The target is a DUF433 domain-containing protein from Nostocales: MTLKELEQQLLALSPGEKLQAIHLLAQSLGNHWQGIEKTPRVSGGEACIAKTRIPVWVLVEARRLGYSDADLLTSYPTITATDLANAWVYAEAHPDEIELAIERNEVA

The starting antibody Fv, numbered sequentially along each chain (H: heavy, L: light; target residues have no prefix), is: VH: EVQLVESGGGLVQPGRSLRLSCTASGFIFRFFGMDWVRQAPGKGLEWVAEILPKYEGGHTEYAESVKGRFTISRDDSKSIVYLQMNSLRTEDTALYYCTRSPYFYDDDDSFNIMAVWGKGTTVTVSS VL: DIQMTQSPSSVSASVGDRVTITCRASQSISDYLNWYQQKPGKAPKLLIYKASTLQSGVPSRFSGSGSGTDFTLTISSLQPEDFASYFCQQAYDSPWTFGGGTKVEME

Backbone model:
Amino acid sequence: MTLKELEQQLLALSPGEKLQAIHLLAQSLGNHWQGIEKTPRVSGGEACIAKTRIPVWVLVEARRLGYSDADLLTSYPTITATDLANAWVYAEAHPDEIELAIERNEVA
Amino acid sequence: EVQLVESGGGLVQPGRSLRLSCTASGFIFRFFGMDWVRQAPGKGLEWVAEILPKYEGGHTEYAESVKGRFTISRDDSKSIVYLQMNSLRTEDTALYYCTRSPYFYDDDDSFNIMAVWGKGTTVTVSS
Amino acid sequence: DIQMTQSPSSVSASVGDRVTITCRASQSISDYLNWYQQKPGKAPKLLIYKASTLQSGVPSRFSGSGSGTDFTLTISSLQPEDFASYFCQQAYDSPWTFGGGTKVEME
């Protein structure tokens, strides 16, 4: 069964059922997203590119400030385009987490 | 283009103070840690101090040889890192580089990689 | 503090030679070791991090190996632009200490 085969059924869910489905899918994934890790000793346990201290929220905020993927790869030469793609997938799936992290780290 | 430009070096007598500045451009300064590394004439490299980004707690660390005399600080609004050097000694004579780091960490510990360096500013401590 | 002992202190070599530089840590540092190149009058340039990972833009003739206490930087076929000083740096624990350097000079 593919996501495309489920699309119509998922979009037909009520708002409450959509939230429940998101919760179930998030629980099934746990904390093991491809290329993204939460490590308690790294950036306070925030989601980071694996084997780095580069939080996903930092990358999202940089993008909002006008930085391109190329700019980010230049700034973080140890990460790859695949690492960035994994970060963007994570951020899209966790918008509230990322927004909260940005808000908590806002510079006055 | 990423640049680090150090300034504030010069000739000073032992016991005096000097403040170095490093102006950063071409990247979002507040997202990065910064270090000072020095190189005495004809000698190797010696790490001096580090300051982490504010979102990582803004912690500082110092080489034992400068602890208590040197202070690293940053002004994120101006994209400047400073090294305040007090009670200078002749052995502090060196070319001082600022570096942008770290950008790669292992799960267990900080992993300091100094990938971007400035051109350096010379400090000479002499009677 | 973790002491980094680098050898040799200098090496005379010709273009095309294989050059090997070693670095020894006073305690295990896992693979947390970086290599830098420094040309006269210039700032150091990162070549290799985490013992064996080439920095972007570094030619493939450079390679690093080792873990624990013993590490090696190898230049498989020396080029004219490779005459420089090379430094290792442990990234395991603060203070971040450097080796004494190896000067690679034209024979």

All structures and effects on binding are computed rather than measured, and they may be mistaken.

The first design swaps P to Q at position H:102, in CDR-H3; relative to the starting antibody, predicted binding improves. The proline has no steady contact, whereas the longer glutamine lies against target Y76. L:Y49 also gains contact with P77, and these additions seem to outweigh a lost hydrogen bond from H:R100 to the S75 backbone. This design becomes the template, the best so far and the base for further swaps.

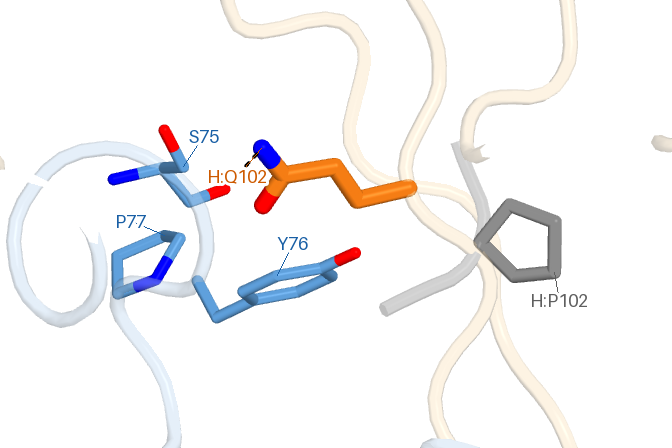
P to Q at position H:102 near S75, Y76 and P77, with the old side chain gray, the new one orange and target residues blue. Only one of the repeated predictions is pictured each time, with dashes for its possible hydrogen bonds; a bond that most other predictions lack is treated as absent in the text.

Introduced together, R to H at position H:30, F to G at H:104, Y to P at H:105 and F to V at H:111 are a major setback for predicted binding. No reliable pose emerges. In the template, H:R30 forms a salt bridge with E61, H:F104 rests on T78, and H:Y105 hydrogen-bonds to T52, backbone to backbone. Losing a charge and reshaping CDR-H3 could both hurt, but no swap can be singled out. The template stays.

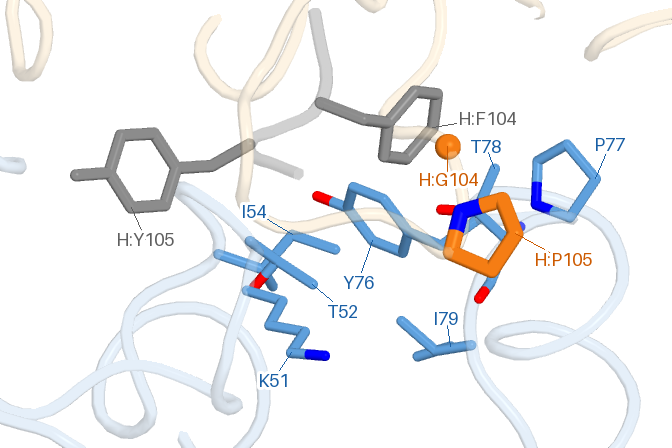
Y to P at H:105 and F to G at H:104, laid onto the template's pose near K51, T52 and T78.

With F to H at position H:31, in CDR-H1, the binder is predicted to be tighter than the template. Phenylalanine contacts W57, V58, E61 and A62. Histidine keeps only V58 and E61 but hydrogen-bonds to the latter, suggesting that a polar ring better suits this acidic neighbour. H:Y105 meanwhile trades its R53 contact for a backbone hydrogen bond with K51. The swap is carried forward.

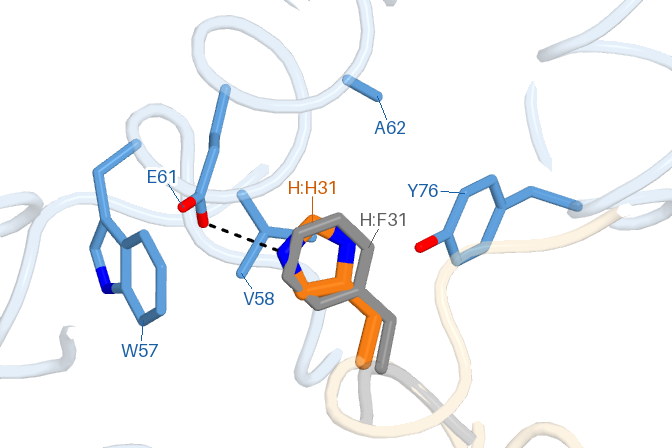
F to H at H:31, with W57, V58, E61 and A62.

The design combining H to F at position H:31, Q to P at H:102, D to P at H:108 and M to F at H:114 is predicted to bind far worse. Its placement is uncertain. It undoes both earlier gains, removing the side chains that hydrogen-bond to E61 and lie against Y76. Neither H:D108 nor H:M114 has a steady contact in the template, though replacing them might alter the loop's shape. None of these swaps is kept.

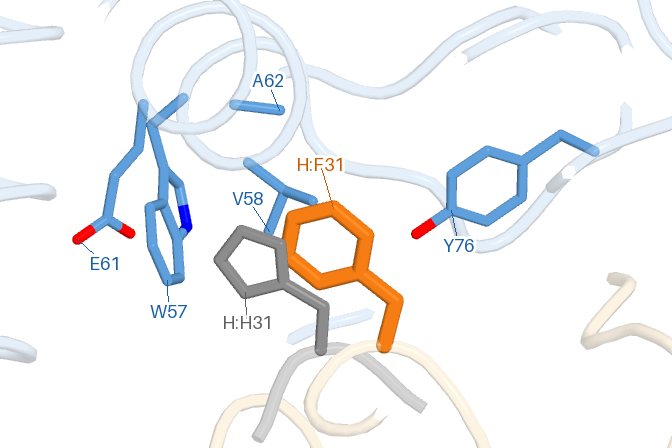
H to F at H:31, with V58, E61 and A62.

The computed outcome of F to Q at position H:32, E to R at H:56, Y to L at H:105 and I to V at H:113 is a large loss of binding. Without a dependable pose, only the old contacts offer clues. H:E56 pairs with the positive R53, which an arginine would probably repel, and H:F32 lays its ring against S75 and Y76. The individual effects are unresolved, and the template stands.

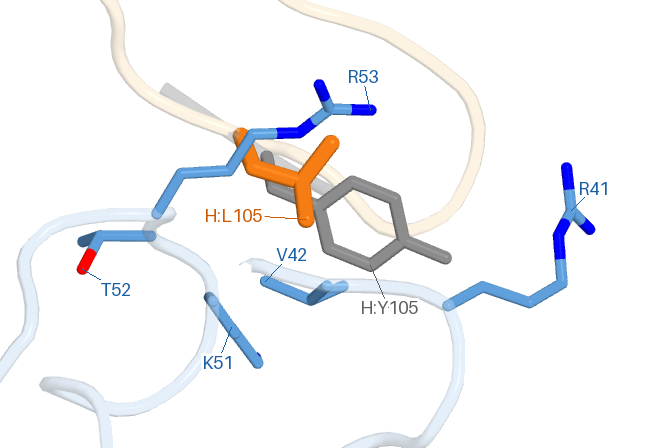
Y to L at H:105, with V42, K51, T52 and R53.

Swapping Y to I at position H:55, in CDR-H2, sharply reduces predicted binding. The tyrosine spans P55, W57 and V58, and with isoleucine the antibody cannot be placed with confidence. A short, branched side chain probably cannot cover this hydrophobic patch as a broad ring does. Tyrosine stays.

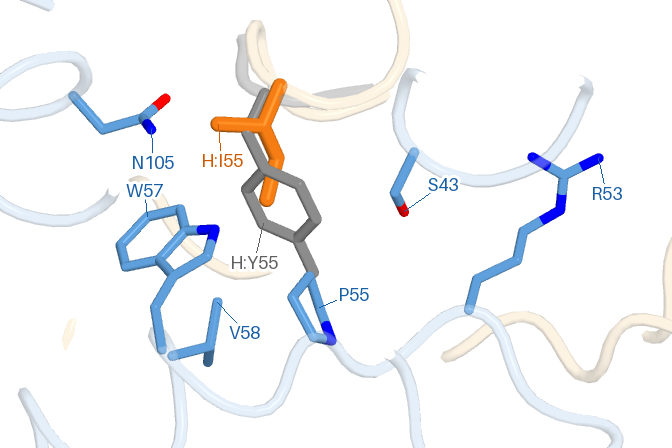
Y to I at H:55, with P55, W57 and V58.

The next design swaps I to L at position H:28, in CDR-H1; relative to the template, predicted binding deteriorates greatly. Both isomers contact A62, L65 and Y67, and H:R30 even gains a hydrogen bond to the N105 backbone. The contacts do not explain the loss. Isoleucine is retained.

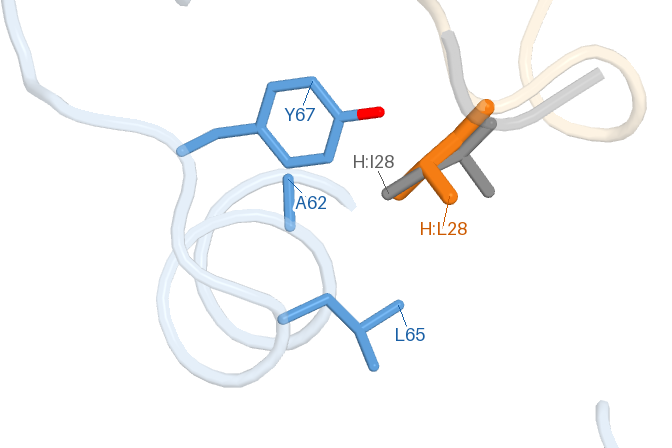
I to L at H:28, with A62, L65 and Y67.

Introduced into the same loop, F to L at position H:32 is a severe setback for modelled binding. Leucine keeps Y76 but no longer reaches S75. Elsewhere, H:Y105 exchanges its backbone bond with K51 for contact with R53, and H:K54 gains a hydrogen bond to the backbone of target A108. The larger, flat ring may be needed to seat the loop, and the swap is dropped.

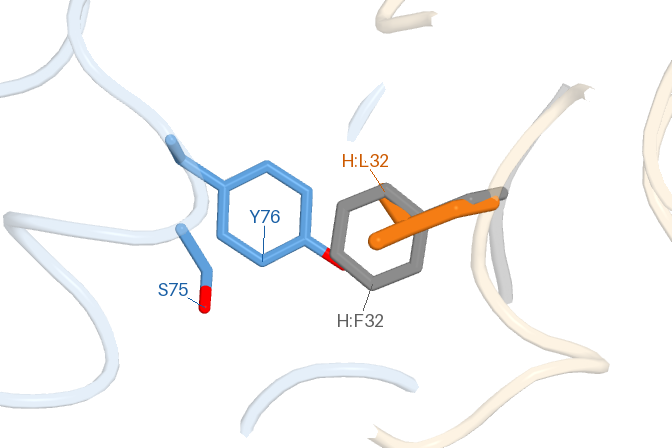
F to L at H:32, with S75 and Y76.

With Y to Q at position H:105, in CDR-H3, the binder is expected to be on par with the template. Tyrosine contacts V42 and T52 and makes backbone hydrogen bonds with K51 and T52. Glutamine lies against T52 and R53 without those bonds, so neither they nor the ring appear essential. The template is unchanged.

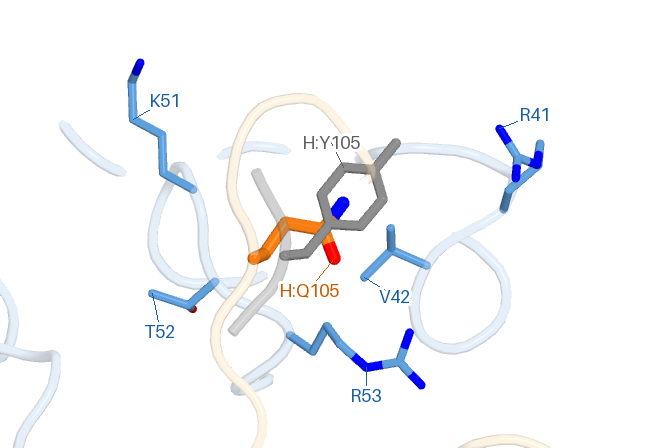
Y to Q at H:105, with V42, K51, T52 and R53.

The design with E to D at position H:56, F to Y at H:104, D to E at H:106 and T to S at L:53 is predicted to bind better. The shorter H:D56 keeps the R53 salt bridge and adds a hydrogen bond to the S43 backbone, while H:Y55 gains contact with S43 and H:Y105 with R53. H:Y104 still rests on T52 and T78. H:E106 only grazes K51, where aspartate formed a salt bridge, and L:53 has no steady contact before or after. A closer fit around S43 may account for the gain, although no swap is tested alone. All four enter the template.

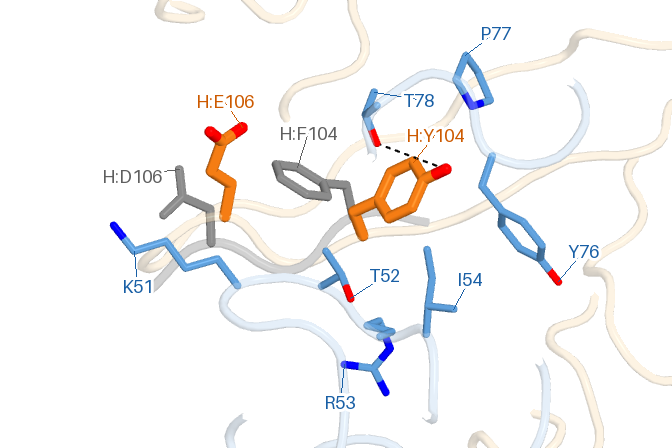
F to Y at H:104 and D to E at H:106, with K51, T52 and T78.

The predicted outcome of D to E at position L:93, in CDR-L3, is essentially no change in binding. Neither acid holds a steady contact with the target, which fits a neutral result, and the only new contact is between H:D56 and S43. The swap is not adopted.

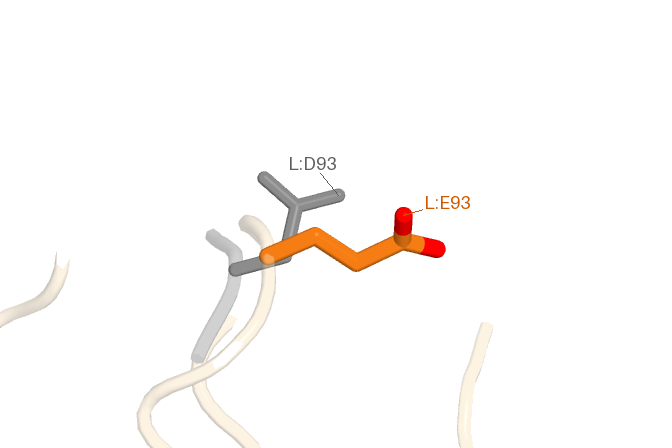
D to E at L:93, with no target residue near enough to be drawn.

Swapping A to D at position H:115, in CDR-H3, reduces predicted binding. Alanine has no steady contact, and aspartate merely brushes S75 and P77. H:Q102 gains a hydrogen bond to the S75 backbone, but H:F32 loses its contact with that residue. A charge with no positive partner may be costly here, or may disturb the neighbouring packing. Alanine stays.

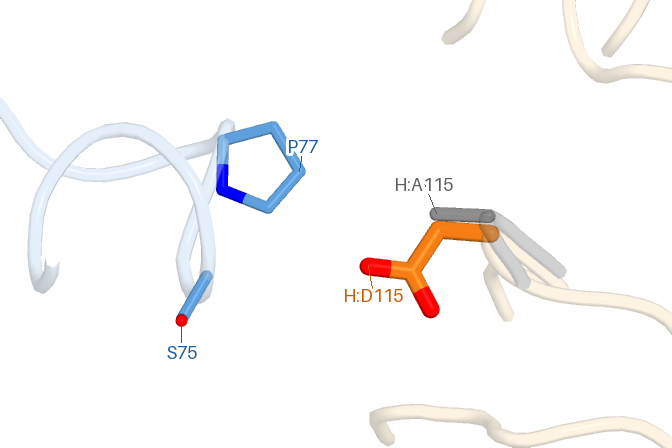
A to D at H:115, with S75 and P77.

Another design swaps F to S at position H:32, D to F at H:56 and Q to Y at H:102; relative to the template, computed binding deteriorates steeply. No trustworthy pose results. The swaps remove the ring on S75 and Y76, abolish the charge that pairs with R53, and add bulk where glutamine meets I54 and Y76. Any of these could contribute, and none is retained.

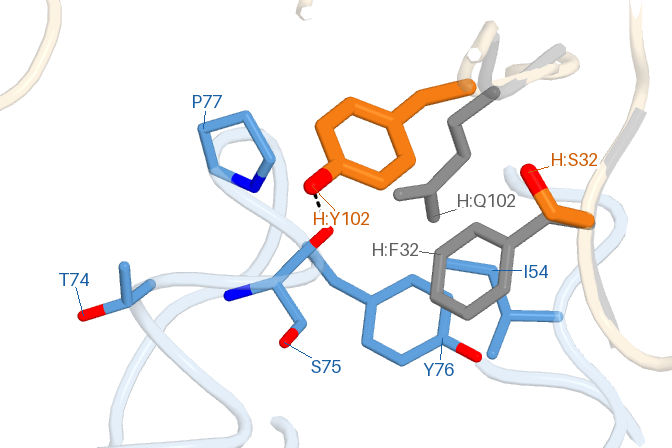
Q to Y at H:102 and F to S at H:32, with I54, S75 and Y76.

Introduced into CDR-H3, D to G at position H:108, D to Y at H:109 and F to W at H:111 are an improvement for predicted binding. Tryptophan rests on T78 as phenylalanine did, while the other two positions have no steady contact before or after. H:Y105 gains T39, and H:D56 shifts its packing from R53 to S43 while keeping the salt bridge. The larger ring, reduced negative charge or altered loop flexibility might help, but the contacts do not settle which. This design becomes the template.

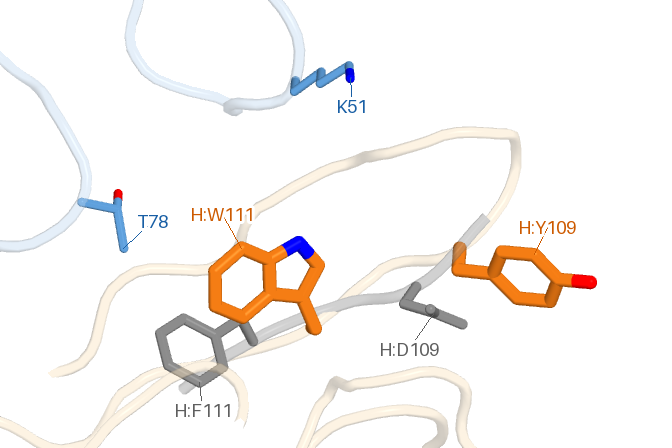
F to W at H:111 and D to Y at H:109, with K51 and T78.

With R to I at position H:30, D to P at H:56 and Y to L at L:49, the binder is predicted to be far looser than the template. Its pose cannot be established. The new side chains cannot form the salt bridges to E61 and R53, nor the hydrogen bond that the framework residue L:Y49 makes to the P77 backbone. These combined polar losses are a plausible cause, and the design is set aside.

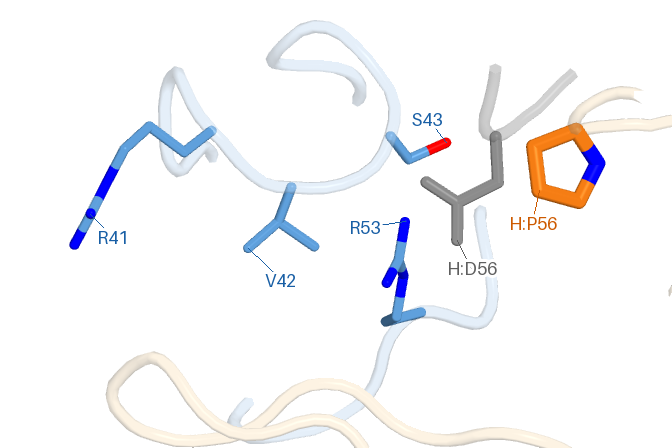
D to P at H:56, with S43 and R53.

The best design overall carries H:H31, H:D56, H:Q102, H:Y104, H:E106, H:G108, H:Y109, H:W111 and L:S53. Its interface is modelled with confidence, and it is predicted to bind far better than the starting antibody.

Its sequence is: VH: EVQLVESGGGLVQPGRSLRLSCTASGFIFRHFGMDWVRQAPGKGLEWVAEILPKYDGGHTEYAESVKGRFTISRDDSKSIVYLQMNSLRTEDTALYYCTRSQYYYEDGYSWNIMAVWGKGTTVTVSS VL: DIQMTQSPSSVSASVGDRVTITCRASQSISDYLNWYQQKPGKAPKLLIYKASSLQSGVPSRFSGSGSGTDFTLTISSLQPEDFASYFCQQAYDSPWTFGGGTKVEME

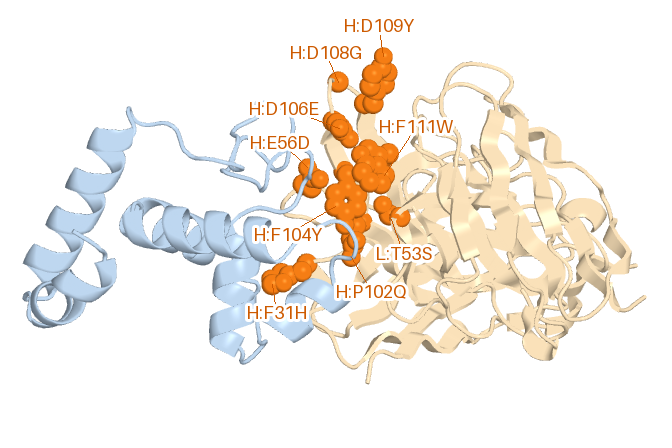
The whole final complex, with the target pale blue, the binder pale orange and side chains that differ from the start as orange spheres.

Against this target, the predictions favor hydrophobic packing flanked by matched polar groups. The packing calls for isoleucine at H:28 against A62, L65 and Y67, phenylalanine at H:32 against S75 and Y76, and tyrosine at H:55 across P55, W57 and V58. Single swaps also support a hydrogen-bonding histidine at H:31 beside E61 and glutamine at H:102 on Y76.

Combined swaps point, less directly, to a positive H:30 for E61, a short acid at H:56 for R53 and S43, and aromatic rings at H:104, H:111 and L:49 around T78. H:E106 pairs with K51 in the final model, though its own contribution is untested. H:105 tolerates glutamine and L:93 glutamate. The predictions disfavor aliphatic replacements for the rings at H:32 and H:55, leucine at H:28, aspartate at H:115, and combinations that remove the salt bridges to E61 or R53.